# Minibinder design against a Novosphingobium DUF488 protein

The target is a DUF488 domain-containing protein from an unclassified Novosphingobium.

Target sequence: MIFTIGTSNRSLPEFLHELQKRRITRIIDVRSSPYSRVPWFNIKRIMDWSEQASIHYRHEGEILGGRSKIPVDDPVYIEALERIIEASCRERVAIFCAEGDPAQCHRSWDVAASLLVRYGVIARSILREGQEEDITDTLRRVDQRNFAQSLHVSLAQDHGILEPKLL

Starting binder: MRRVRVRAFRRGGRPALAISIDDGRVRAIAYAIYDPKEKVLHVDIFIFIYDPDIDAEEAAEEYKEDLLELVKEYAREFAELR

Backbone model:
């Protein structure tokens, strides 16, 4: 199972509580830089407290982060996604970034959208106050330049059968 | 260059599709899940516009039409499975 979570200005006990409540044992940092004004979200501190909590930490921000120029269809990007998928077969994994609300973390939902469209994985977004939602609900709340719409499509009016097309 | 990806899967036993169109400047996604009670597809469309020079309303309408055509094309697999 794969989750997304934002660091924001959460206290360390609060952040650990959200991880431990969900039995998350691996965190993948998609921040372009693993540093923060919040001291316990700097890489040296993360490695220390994650080890104490029996949580594996890995920084993937060079590939998956916002300053990466690697396209989502590049083999290097896909290999990073596959590492996340492979880990999620053995343990519960969280992707984390700087924004407190996953809908405002462009890197986090870009990665989660890629997991959806390539592997059919629907990540769970961890919200403030311990709430959760599916990534599809998070994507509905993204910013003003983006477009989101829900609708129904009837199947009853189609004739004949078409082969699936993969492009 | 425009790339199209289609992924079929099941969620809670319900047939579902994830479709994306990505040209590097826009990322358009459709997520469709079959509602067996109403016998319709519930389709969520998400269009992410990365290029500030693109007209957001025009791009959204164009990519929405493209995504819906793909959803209808691949949804016939659901009819065969049901």
């Amino acid at each position: 199972m794969i989750f997304t979570i934002g660091t924001s200005n959460r206290s360390l006990p609060e952040f650990l509580h959200e991880l431990q409540k969900r039995r998350i044992t691996r965190i993948i940092d998609v921040r372009s830089s693993p540093y923060s004004r919040v001291p316990w979200f700097n890489i040296k501190r993360i490695m220390d407290w994650s080890e104490q909590a029996s949580i594996h930490y890995r920084h993937e921000g060079e590939i998956l982060g916002g300053r990466s120029k690697i396209p989502v269809d590049d083999p290097v990007y896909i290999e990073a996604l596959e590492r996340i998928i492979e880990a999620s077969c053995r343990e519960r994994v969280a992707i984390f970034c700087a924004e407190g609300d996953p809908a405002q973390c462009h890197r986090s939902w870009d990665v989660a959208a890629s997991l959806l469209v390539r592997y059919g994985v629907i990540a769970r977004s961890i919200l403030r106050e311990g709430q959760e939602e599916d990534i599809t609900d998070t994507l509905r709340r993204v910013d003003q330049r983006n477009f989101a719409q829900s609708l129904h499509v009837s199947l009853a009016q189609d004739h004949g059968i078409l082969e699936p097309k993969l492009l | 260059m425009r790339r199209v990806r289609v992924r079929a899967f099941r969620r809670g036993g319900r047939p579902a599709l994830a479709i994306s169109i990505d040209d590097g400047r826009v990322r358009a996604i459709a997520y469709a899940i079959y509602d067996p009670k109403e016998k319709v597809l519930h389709v969520d469309i998400f269009i992410f516009i990365y290029d500030p020079d693109i007209d957001a309303e025009e791009a959204a309408e164009e990519y929405k039409e493209d995504l819906l055509e793909l959803v209808k094309e691949y949804a016939r697999e659901f009819a065969e499975l049901r």

All structures and changes in binding described here are computational predictions, and none has been measured.

## The face of the binder's sheet

Trial 1 makes the replacement F48S in the starting design, which is the first reference, and predicted binding is reduced. F48, on the binder's fourth strand, rests against target residues W109, L139, V142 and N146. Serine forms a hydrogen bond to N146 but loses the packing. Elsewhere, binder R27 reaches target V72, while binder Y31 leaves target I122. A small polar group probably cannot make up for an aromatic ring in this largely hydrophobic patch, and F48 stays.

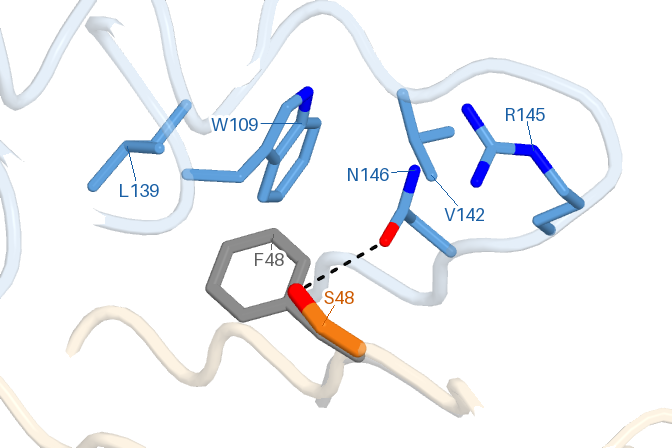
The F48S site with target W109, L139, V142, R145 and N146, showing the old side chain in gray, the new one in orange and the target's residues in blue. These views use one predicted model apiece and draw its polar contacts as dashes; the description keeps to bonds found in a majority of the models.

Trial 2 combines R27M and A60Y, giving a much poorer predicted binder. In the reference, R27 on the binder's third strand hydrogen-bonds to target S114 and the backbone of target D110, and A60 in the binder's helix lies against target F147. The variant has no reliably modelled binding position, so its contacts are unknown. Methionine cannot donate arginine's hydrogen bonds, and tyrosine may be too bulky for the space alanine occupies. Either could be responsible, and neither is kept.

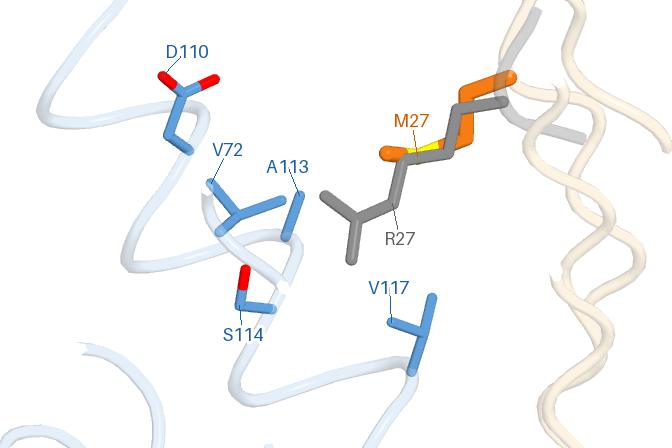
The R27M site with target V72, D110, A113, S114 and V117.

With Y31F in trial 3, predicted binding is essentially unchanged. Both rings pack from the binder's third strand against target L116, I122 and T136, and a separate contact appears between binder K72 and target P164. The tyrosine hydroxyl seems to add little to what the ring provides. With no clear gain, the reference retains Y31.

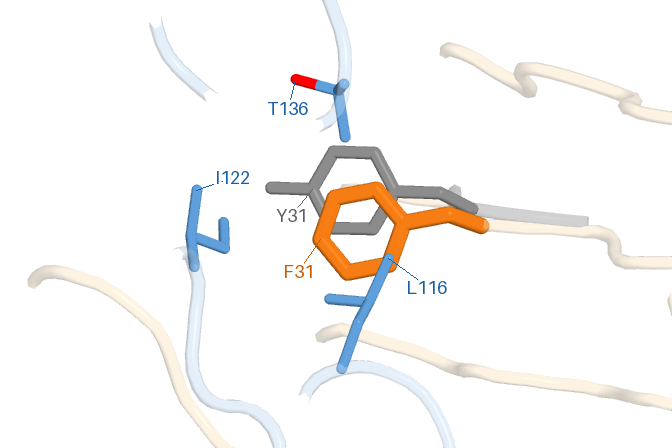
The Y31F site with target L116, I122 and T136.

## The outer strands

Trial 4 introduces F9E, which is predicted to be harmful. F9, on the binder's first strand, lies against target G120, in the loop just after a helix. Glutamate hardly reaches that glycine, and the binder shifts. Binder R11 trades its salt bridge with target D134 for a hydrogen bond to the G120 backbone, binder Y31 loses target T136, and binder R27 gains target V72. Glycine leaves its backbone exposed, and a flat ring plausibly covers that surface better than a flexible, charged side chain. F9 remains.

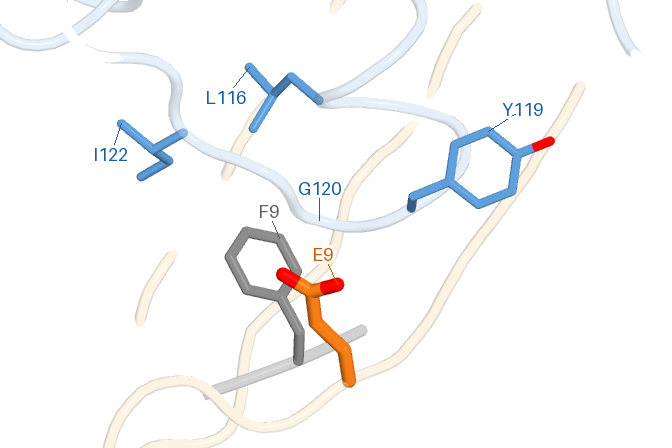
The F9E site with target L116, Y119, G120 and I122.

In trial 5, F9Y together with D44N ranks far lower. No dependable complex emerges for this variant. D44, on the binder's fourth strand, forms a salt bridge with target R140 and a hydrogen bond with target S150 in the reference. Asparagine can still make hydrogen bonds but lacks the charge for the salt bridge, while tyrosine adds a hydroxyl to the ring that lies on target G120. The trial cannot separate these effects, and both replacements are dropped.

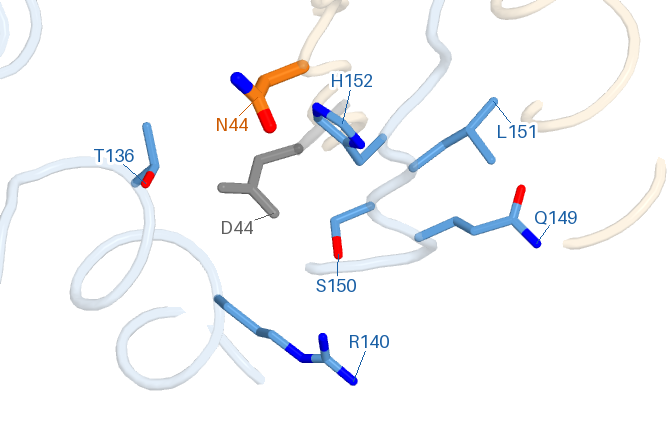
The D44N site with target T136, R140, Q149, S150, L151 and H152.

## The fourth strand and the tail

Trial 6 makes the replacement I47V, and predicted binding is improved. Like isoleucine, valine hydrogen-bonds through its backbone to target F147 and packs against that residue. It is shorter by a carbon but keeps the branched shape that suits a strand. Nearby, binder D51 and I54 lose their backbone hydrogen bonds to target R145. The smaller side chain may fit more comfortably beside F147, though the contacts themselves do not explain the gain. The I47V design becomes the reference.

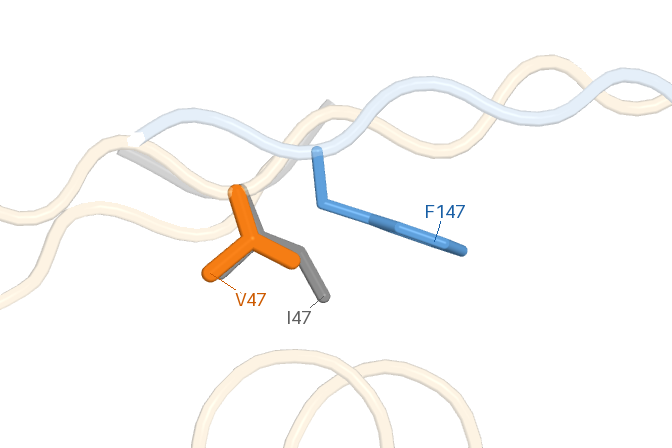
The I47V site with target F147.

E80Y, in trial 7, is predicted to be harmless. The position is in the binder's C-terminal tail, where neither glutamate nor tyrosine keeps a lasting contact with the target. An aromatic ring presumably has little to offer without a surface to rest on, and E80 is retained.

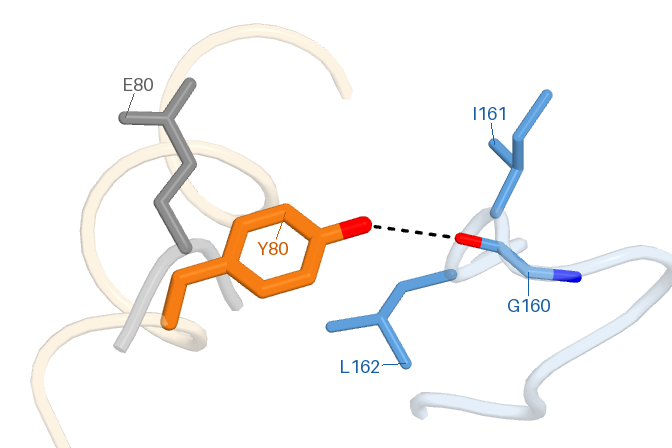
The E80Y site with target G160, I161 and L162, with the old binder superimposed on the new pose.

Trial 8 pairs R10K with I49V and ranks about level with the reference. Position 10, on the binder's first strand, has no persistent target contact as either arginine or lysine. I49, at the end of the fourth strand, has a backbone hydrogen bond to target N146, whereas valine only grazes target R145 and N146. The hydrogen bond from binder H42 to target H152 also disappears, as does the packing of binder L68 on target L151. These losses have no evident net cost, but the pair brings no benefit and is not carried forward.

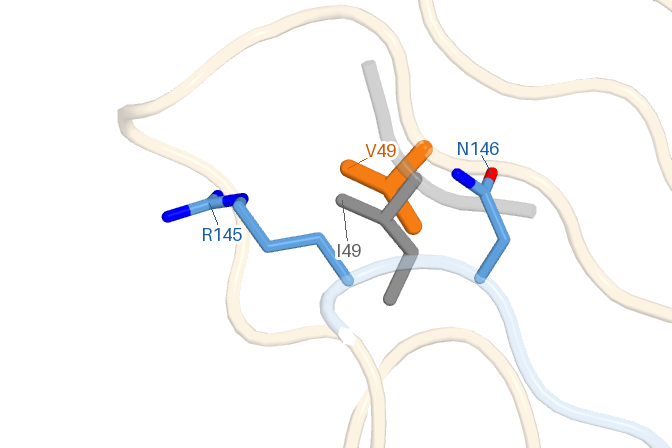
The I49V site with target R145 and N146.

Trial 9 tests L81T and leaves predicted binding about the same. Neither leucine nor threonine engages the target steadily from this tail position, which probably explains why a more polar side chain is tolerated. Binder R27 picks up target V72 and binder I49 picks up target R145, with no clear effect on the ranking. The reference keeps L81.

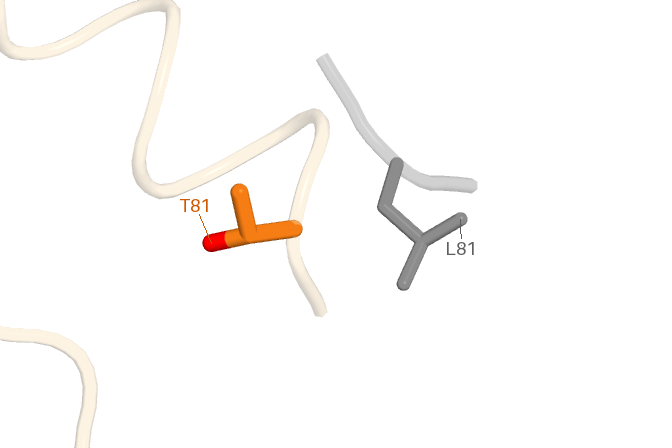
The L81T site, with the old binder superimposed on the new pose and no target residue near enough to be drawn.

The L41R variant of trial 10 is far inferior by the score. L41 belongs to the stretch of the binder's fourth strand that pairs with a target strand. Its backbone hydrogen-bonds to target V153, and its side chain packs against target L155. With arginine, the placement of the binder becomes uncertain. A likely reason is that a long, charged side chain suits this hydrophobic spot poorly and disturbs the strand pairing. L41 is kept.

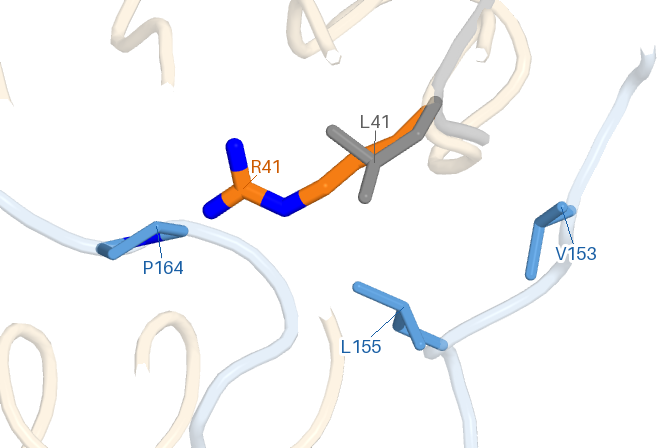
The L41R site with target V153, L155 and P164.

## Around the target's helix and loops

Trial 11 combines F9R and Y50L, and predicted binding is sharply reduced. In the current reference, binder F9 covers target L116 and G120. Y50, in the loop after the binder's fourth strand, packs against target W109 and hydrogen-bonds to target D110. The variant yields no trustworthy arrangement of the two proteins. Arginine brings a charge to a nonpolar contact, and leucine has neither the ring nor the hydroxyl of tyrosine. Either or both may account for the drop, and the pair is discarded.

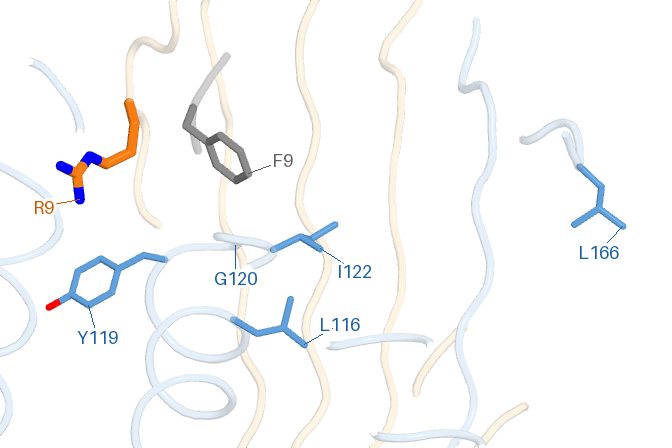
The F9R site with target L116, Y119, G120, I122 and L166.

Trial 12 makes R7K and A56P together, giving a better predicted binder. On the binder's first strand, lysine keeps both the positive charge of arginine and its packing against target R118 and Y119. Near the start of the binder's helix, A56 has no steady target contact, but proline meets target R145. Proline is often well accommodated at the beginning of a helix and could also stiffen this segment. The added contact is a plausible source of the gain, but neither replacement is tested alone. Both enter the reference.

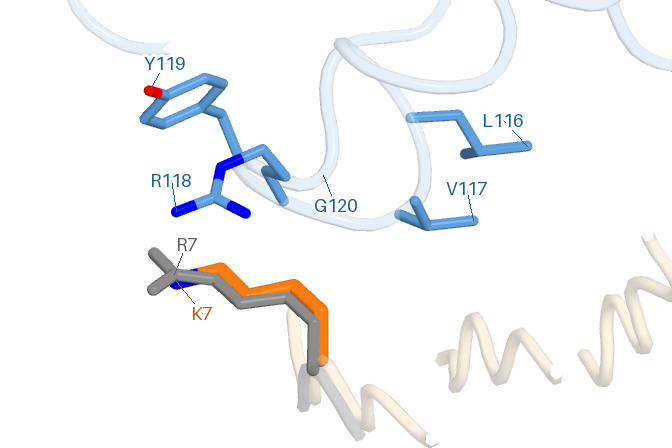
The R7K site with target L116, V117, R118, Y119 and G120.

F9V alone, in trial 13, is predicted to be very harmful. Binder F9 now spans target L116, G120 and I122, and with valine in its place the complex cannot be modelled with confidence. Valine is hydrophobic and well suited to strands, so those properties are evidently not enough. The reach and flat face of phenylalanine probably matter, which also fits the loss with glutamate, although the contacts do not show why valine costs so much. F9 stays in the reference.

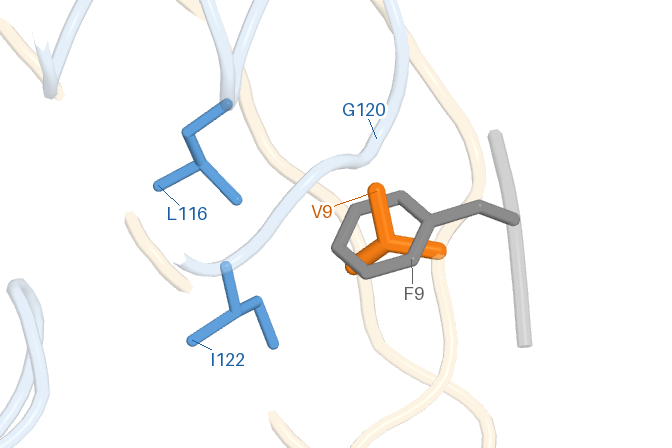
The F9V site with target L116, G120 and I122.

Trial 14 introduces R5V, which ranks higher. R5, on the binder's first strand, packs against target V117 and R118, placing its positive charge close to that of R118. Valine gives up the V117 contact but still touches R118, now without a competing charge. Relief of that repulsion is the likely benefit, perhaps helped by valine's preference for strands. R5V is carried into the reference.

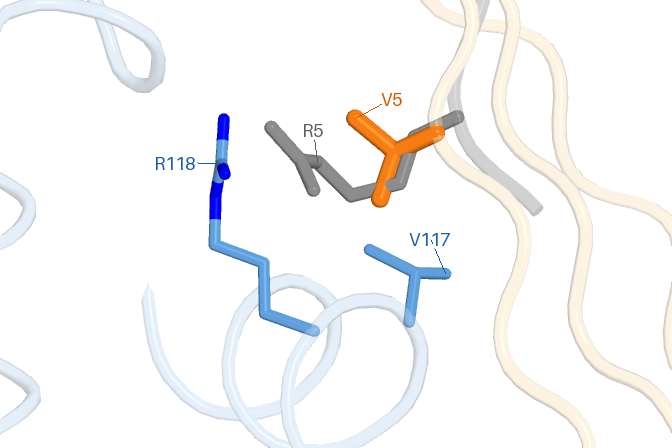
The R5V site with target V117 and R118.

## The paired strands

In trial 15, I45L leaves predicted binding effectively unchanged. Both residues maintain the backbone hydrogen bond from the binder's fourth strand to target Q149. Isoleucine packs against target F147, whereas leucine contacts target L151. Meanwhile, binder L41 loses its packing on target V153 and binder V43 loses its packing on target L151. The hydrophobic contacts appear to be redistributed with little net effect, and I45 is retained.

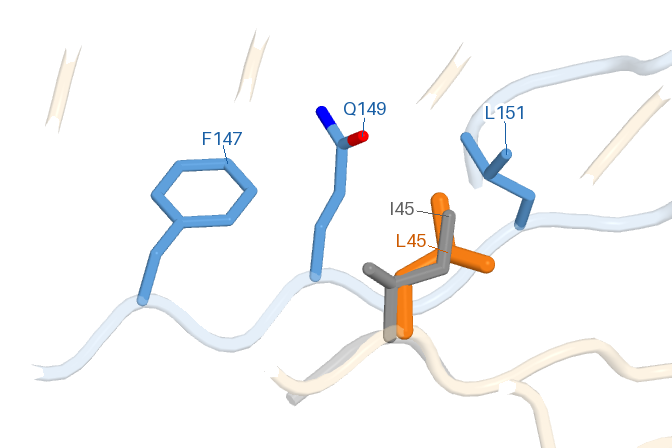
The I45L site with target F147, Q149 and L151.

## The resulting interface

The best design is the one from trial 14, which carries R5V, R7K, I47V and A56P. It ranks far above the starting design, and its interface is predicted with confidence.

Final binder: MRRVVVKAFRRGGRPALAISIDDGRVRAIAYAIYDPKEKVLHVDIFVFIYDPDIDPEEAAEEYKEDLLELVKEYAREFAELR

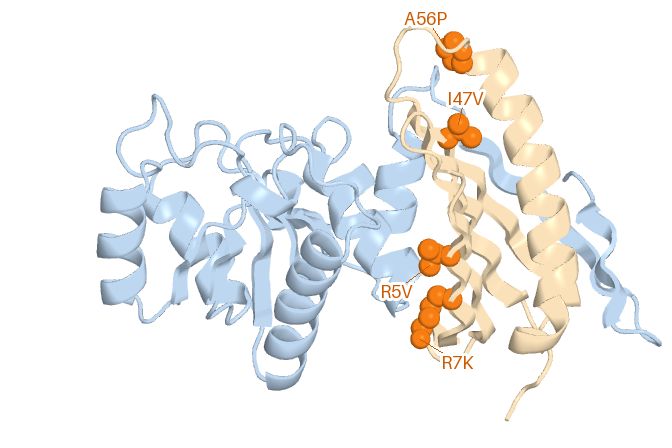
The whole final complex, with the target in pale blue, the binder in pale orange and the side chains that differ from the start as orange spheres.

The predictions favor a binder that pairs a strand with the target's, using the backbones of binder positions 41, 43, 45 and 47 to bond with target V153, L151, Q149 and F147. Hydrophobic side chains suit this strand: leucine rather than arginine at 41, isoleucine or leucine at 45, and valine in preference to isoleucine at 47. Aromatic rings cover the neighboring patches, with binder F9 over target L116, G120 and I122, and binder F48 against target W109, L139 and V142. At binder position 31, tyrosine and phenylalanine do about equally well.

Beside target R118, the predictions prefer a small, uncharged residue such as valine at binder position 5. Binder K7 and P56 are favored as a pair. The polar contacts of binder R27 with target D110 and S114, binder D44 with target R140 and S150, and binder Y50 with target D110 are worth preserving, as is the small A60 against target F147, though each of these residues is replaced only alongside another. Tail positions 80 and 81 show little influence. The changes to avoid are shrinking the rings at binder positions 9 and 48, putting charge into the nonpolar contacts at 9 and 41, and bringing a positive charge close to target R118 from position 5.